# Tuning a minibinder against invasion protein IalB

The target was invasion protein IalB from Tritonibacter scottomollicae.

Target sequence: MNILHKTLPSLALVMALAAPAAAQDVAASDTSNDGPDMTTSVYRDWTLRCQKAETGPAPLCEITQSLQQQENKQFIARLVVGTPQETDETHLLAQLPAGVWLQAAPKLRLEGGLDIDLTYTRCQQVCAATTSLSEAELDALRASTSPATLVFRIQAEQDLEFPISLQGFDQALAATH

Starting binder sequence: RWVLAEIEASDDKAEIEARFERILEALEEYADENGLEIGDTDNAEEALEAFLAATDGKSDGPLRFYVKLN

A model of the two together, with the target as the first chain:
Amino acid sequence: MNILHKTLPSLALVMALAAPAAAQDVAASDTSNDGPDMTTSVYRDWTLRCQKAETGPAPLCEITQSLQQQENKQFIARLVVGTPQETDETHLLAQLPAGVWLQAAPKLRLEGGLDIDLTYTRCQQVCAATTSLSEAELDALRASTSPATLVFRIQAEQDLEFPISLQGFDQALAATH
Amino acid sequence: RWVLAEIEASDDKAEIEARFERILEALEEYADENGLEIGDTDNAEEALEAFLAATDGKSDGPLRFYVKLN
């Protein structure tokens, strides 16, 4: 059974075209007095997310890309890039399925042969792997016109490889400030 | 918790619809990870419909809409 999360067919029953002023009024009037708790936007294949920090005035921003199997929308992986509040360094985090082969570090491979190796840190419902990104690695990611490849192992001799689009990465990362 | 979402204007109305869907999917994932539920999206869907109807090839700015996470 296909589950439609969207109610676009229901909107077809609204006979009158809504004016742009109505859309802007909804956006303005539904906010709290302090503005939103989180903002999100899409830059091609990367999603920016910013939320209020628990400490300090600057929001915490990150960019993400999620991979799902196309047939059943089952989770494959999620990549997150941002600057943790405790450091000035940009970090890459990968969320991978439980059951990965922990002795083989996952990596993000760029066209041209640059490998960004991650280190597994914690598994609960998913396994997290992280690394800091150097300026050279960030420059390579921003400049790439080809997909990167996410590589992780699920059995002693079986790697899985998935393409990661870098379309919009530069713009999304720039918006994190 | 209120989320402000933003989608860049585009000549391609199908692309705007696809990005709207992607944002809602991302918010559902975020809500699941944080023990939250996505709230009523009727206002967001009305904003999308109004934005698409008004943008006859030239939009002044992005589509903005609010979603509540409970």

All structures and binding effects here were computed, and it would take experiments to confirm them.

## The first helix and the target's V42

The first variant carried the binder mutation I23→Y, and its predicted binding was far weaker than that of the starting design. In the binder's first helix, I23 had rested against the target's V42. With tyrosine there, the binder could not be placed reliably, so we can only infer that the ring was too bulky for the space.

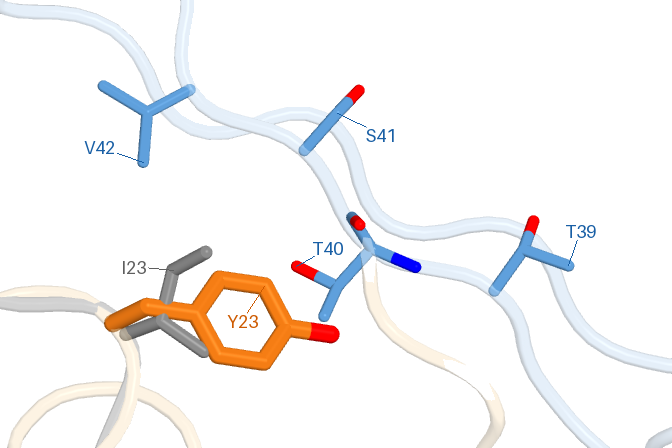
Binder mutation I23→Y is overlaid on the earlier pose, with the old side chain in gray, the new one in orange and target residues T39 to V42 in blue. The close-ups each come from a single predicted structure, whose polar contacts are dashed; the text counts only contacts that most of the models share.

R19→L/A53→S left predicted binding essentially unchanged. The binder's R19, a helical turn from position 23, had touched the target's V42 while sitting near the positive charge of the target's R44. Leucine removed that pairing of like charges but only grazed V42 in a shifted pose, so a gain and a loss may have cancelled. Position 53, in the binder's second helix, made no lasting contact either way. The starting design remained the running best.

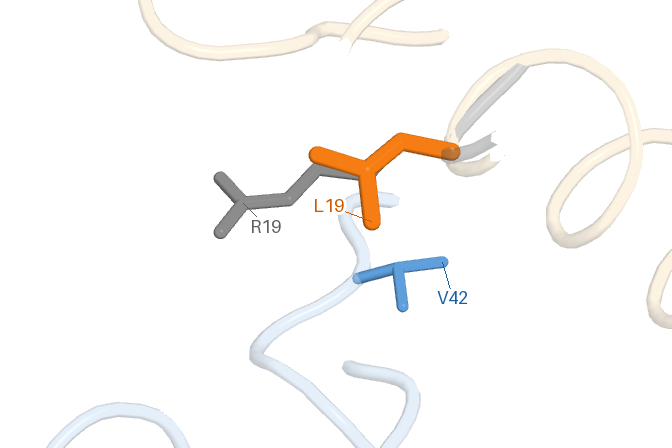
Binder mutation R19→L is shown beside the target's V42.

## The paired strands

With V3→A/L4→M, the design came out ahead in the prediction and became the running best. Both positions lay in the binder's first strand, which paired with a target strand through backbone hydrogen bonds. Alanine still touched the target's M38, as valine had. Methionine kept leucine's backbone bonds to the target's M38 and T40 and its contact with P36, and also reached T39.

The binder settled differently, bringing its I23 against the target's T40 and S41. Its R22 traded a salt bridge with the target's D45 for a bond to that residue's backbone, while its E25 and E29 lost links to the target's K73 and S66, respectively. A smaller side chain beside a longer, flexible one may have allowed a closer fit, though neither mutation was tested alone.

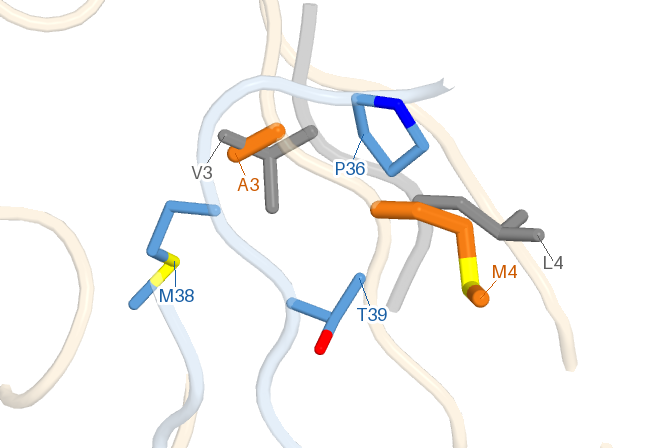
Binder mutations V3→A/L4→M appear with target residues P36, M38 and T39.

## The helix face and the target's arginines

Predicted affinity fell with R1→K/R19→E, and the pair was dropped. At the start of the binder's strand, lysine lay against the target's D37 just as arginine had, and glutamate at position 19 still touched the target's V42. One might have expected that glutamate to pair with the target's R44, but no salt bridge appeared. Instead the pose moved, placing the binder's E15 near the similarly negative target residue D45 and costing the binder's R22 its bond to the D45 backbone. Those indirect changes may explain the loss.

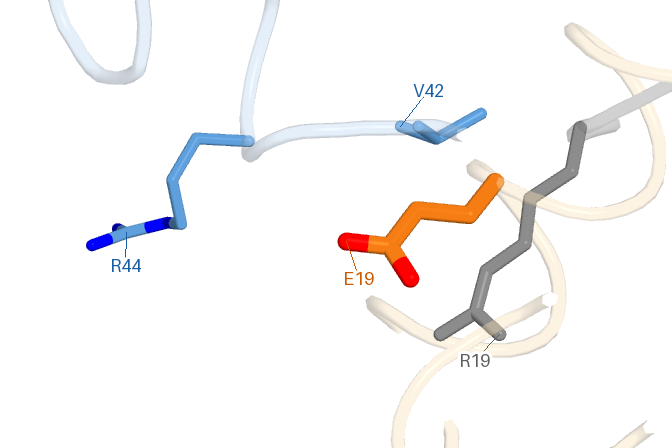
Binder mutation R19→E is drawn with the target's V42 and R44.

The single mutation E29→K ranked far worse than the running best. From the first helix, the binder's E29 had formed a salt bridge with the target's R78, and lysine put a positive charge beside that arginine. The shifted binder picked up contacts along the target's T40 to V42, but these apparently could not make up for turning attraction into repulsion.

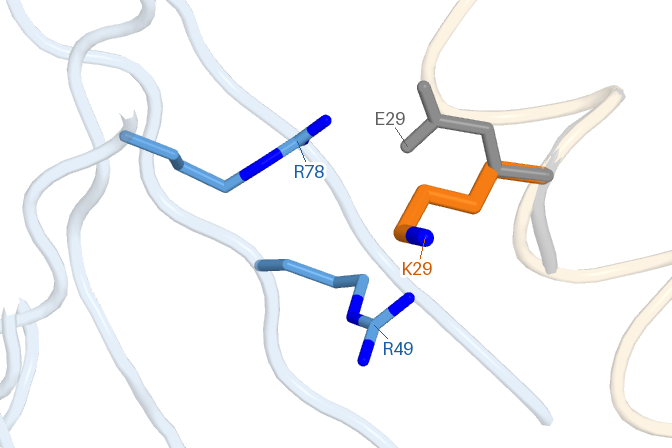
Binder mutation E29→K is seen with target residues R49 and R78.

Next came R22→E/Y30→H, for which predicted binding was greatly reduced. The binder's R22 had donated hydrogen bonds to the target backbone at R44 and D45, and its Y30 had nestled against the target's M38, R49 and Q51. No trustworthy pose emerged for the variant. Glutamate cannot donate those bonds and might be repelled by D45, while histidine offers a smaller, more polar ring, so either mutation could have been responsible.

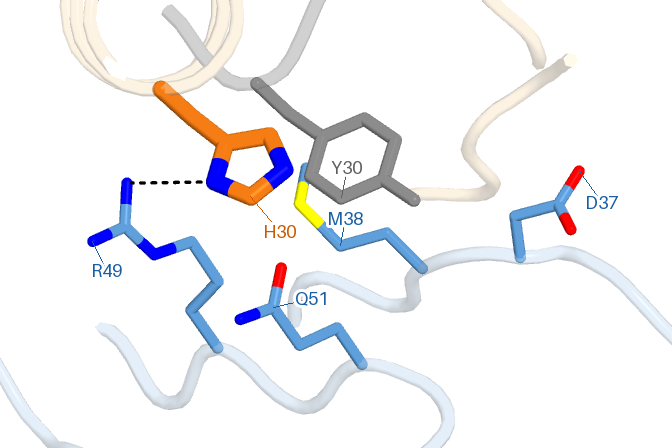
Binder mutation Y30→H is shown among target residues D37, M38, R49 and Q51.

R19→Y improved predicted binding and was carried forward into the running best. Tyrosine kept the contact with the target's V42 and removed the positive charge near the target's R44. Recall that leucine and glutamate had also removed that charge, each alongside another mutation, without a gain. The likely advantage of tyrosine was that it also offered a broad surface to lay over the valine.

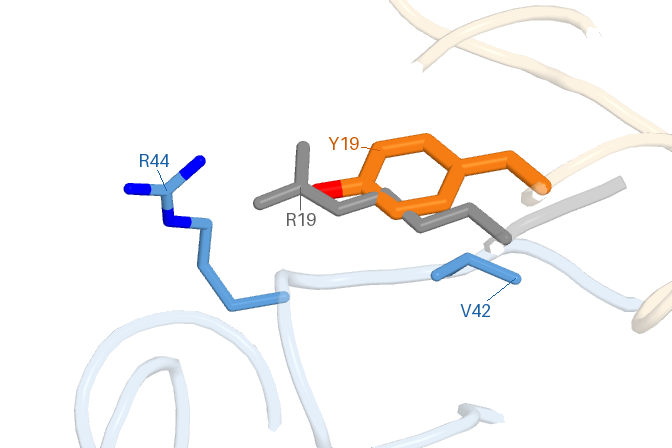
Binder mutation R19→Y appears next to the target's V42 and R44.

E29→S came out about level in the prediction and was not kept. The binder gave up its salt bridge from this position to the target's R78, and in the adjusted pose serine only brushed the target's R49. Set beside the lysine result, this suggested that avoiding a positive charge here mattered more than keeping the bridge.

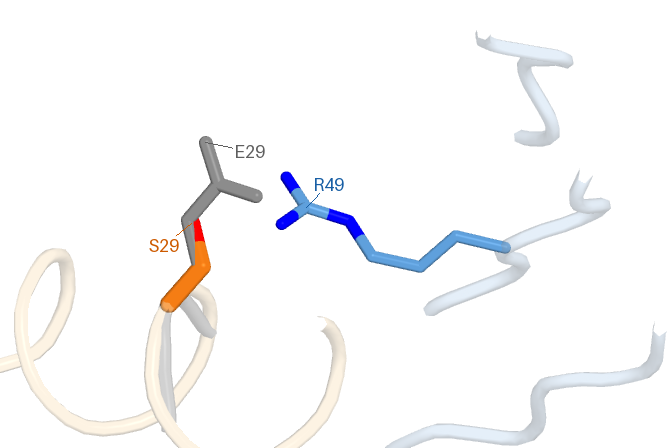
Binder mutation E29→S is drawn beside the target's R49.

## Around the target's M38 and T40

A3→V/Y19→Q fell far behind the running best in the prediction. Valine still touched the target's M38, and glutamine the target's V42, but the binder moved. Its R22 lost a hydrogen bond to the target's T47, its L27 left the target's M38, and its Y30 left the target's R49. Renewed polar links to the target's D45 and S66 did not compensate. The result fitted a preference for a small residue at 3 and a ring at 19, without separating the two.

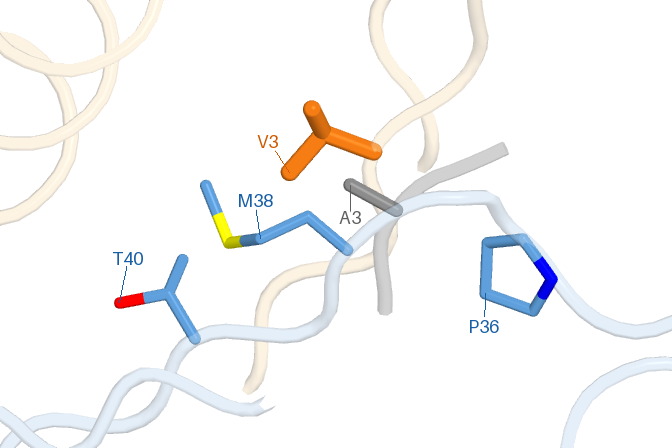
Binder mutation A3→V is shown with target residues P36, M38 and T40.

Predicted affinity rose with L27→I/N43→S, which became the running best. Leucine in the binder's first helix had touched the target's M38, whereas isoleucine touched both M38 and T40. The binder's W2 also gained a backbone hydrogen bond to that same M38. Position 43, in the second helix, had no persistent contact before or after. A better fit of the differently branched side chain was therefore plausible, although an indirect effect of the serine could not be excluded.

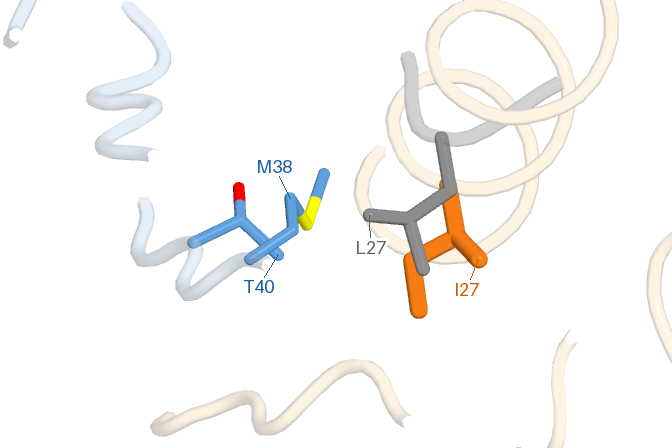
Binder mutation L27→I is seen with the target's M38 and T40.

The variant M4→L/S10→P ranked worse. Leucine preserved methionine's contacts and backbone bonds and even added the target's V26. The binder's W2, however, moved onto the target's G35 and P36 and lost its backbone bond to M38. Position 10 lay in a binder loop and held no stable contact as either residue. Proline might have strained that loop, but the contacts did not settle the cause.

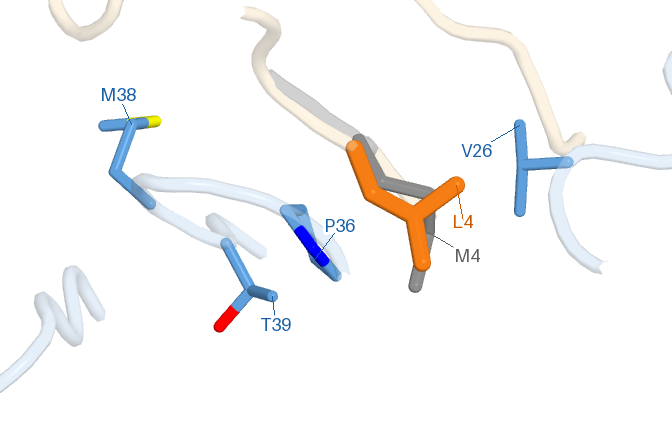
Binder mutation M4→L appears among target residues V26, P36, M38 and T39.

For I27→L/E45→P, predicted binding was weaker than for the running best. This time leucine reached both M38 and T40 on the target, so that reach was not unique to isoleucine. The binder's A26 gained contact with the target's T40, while its W2 again lost the backbone bond to the target's M38. Proline replaced a glutamate that had no regular target partner, and it only skimmed the target's M1. Because proline can disrupt a helix, here the binder's second, the loss could not be pinned on leucine.

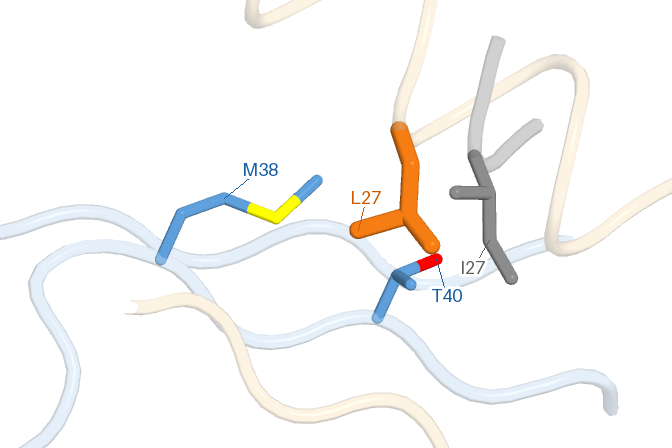
Binder mutation I27→L is drawn with target residues M38 and T40.

## The helix flank

E28→L sharply reduced predicted binding. The glutamate, in the binder's first helix, had made no sustained contact with the target. Leucine met the target's L8, and in the altered pose the binder's F20 and E21 met the target's L4. An exposed hydrophobic side chain may have encouraged a less favorable arrangement with the target's N-terminal segment, though the added contacts alone did not explain so large a drop.

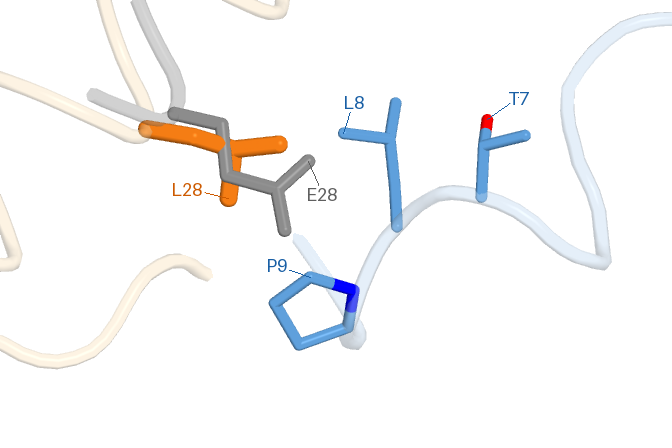
Binder mutation E28→L is shown with the target's T7, L8 and P9.

## Along the binder's first strand

M4→L/E6→S ranked about the same as the running best, which stayed in place. Leucine lost methionine's contact with the target's T39, but both positions kept their backbone bonds to the target strand, as one might expect of bonds that need no particular side chain. The binder's W2 once more lost its bond to the target's M38 and leaned on G35 and P36. Losing that bond was thus probably not enough to explain the setbacks of the two proline variants.

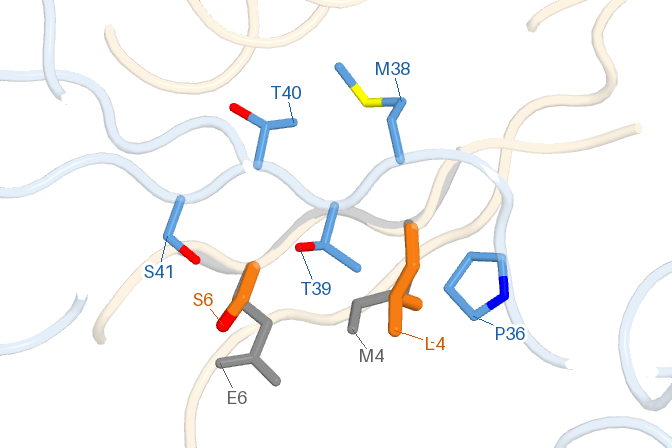
Binder mutations M4→L/E6→S appear alongside target residues P36 and M38 to S41.

With A3→Y/T41→I, predicted affinity fell steeply. The binder's A3 had sat against the target's M38, while its T41 lay in a loop without a consistent target contact. The variant's position on the target was too uncertain to read. Crowding by tyrosine at the paired strands was a reasonable guess, but the loop mutation may have contributed.

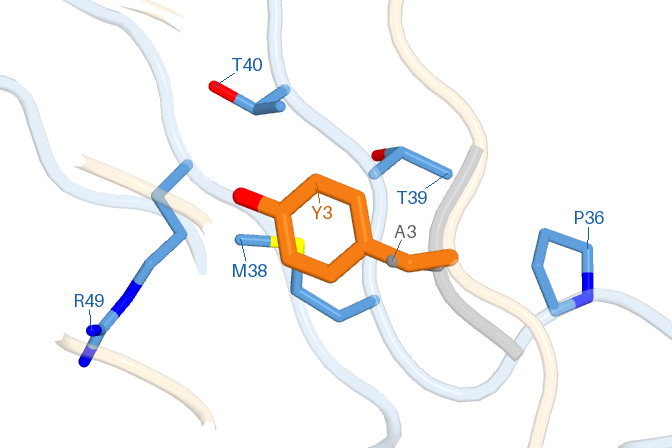
Binder mutation A3→Y is overlaid on the earlier pose near target residues M38, T40 and R49.

R1→D made no appreciable difference to predicted binding and was not adopted. The binder's R1 had by now formed a salt bridge with the target's D37. Aspartate stayed against D37 in a shifted pose, despite their matching charges. The contacts did not explain this tolerance, although a chain end may have more freedom to ease repulsion than a helix does.

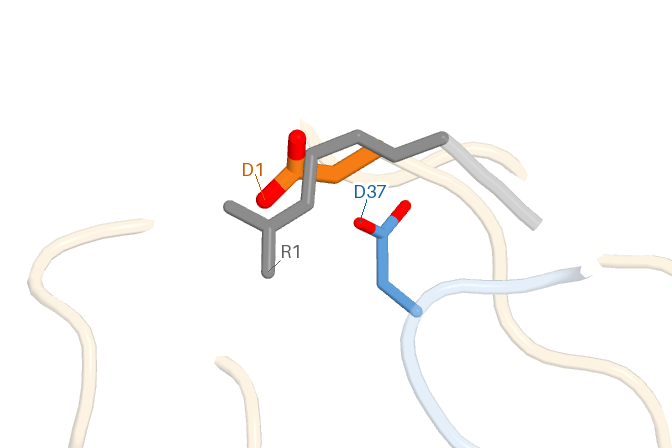
Binder mutation R1→D is seen beside the target's D37.

## The interface as a whole

The best design overall carried V3→A/L4→M/R19→Y/L27→I/N43→S. It ranked far better than the start, and its interface was predicted with confidence.

Final binder sequence: RWAMAEIEASDDKAEIEAYFERILEAIEEYADENGLEIGDTDSAEEALEAFLAATDGKSDGPLRFYVKLN

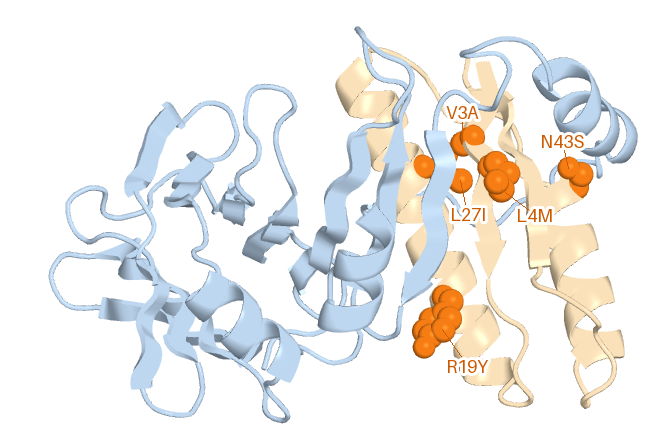
The whole final complex is shown with the target in pale blue, the binder in pale orange and the side chains that differ from the start as orange spheres.

So what did this target want? The predictions favored a binder strand whose positions 2, 4 and 6 bonded to the target backbone at D37, M38 and T40. A small alanine suited position 3 and methionine suited position 4, although leucine at 4 was tolerated together with serine at 6. On the binder's helix, they favored an aromatic Y19 over the target's V42, with branched, hydrophobic I23 and I27 covering the target's V42, T40 and M38.

Around that core, the favored design kept a hydrogen bond donor, R22, for the target's R44, D45 and T47, and a large ring, Y30, against the target's M38, R49 and Q51. Its acidic E29 and E33 faced the target's R78, with E33 also bridging to R49, though serine served about as well at 29. The predictions argued most directly against a positive charge at binder position 29, a bulky ring at 23 and a hydrophobic leucine at 28. Less certainly, because these mutations came in pairs, they argued against enlarging position 3, replacing R22 and Y30, or putting proline at 10 or 45.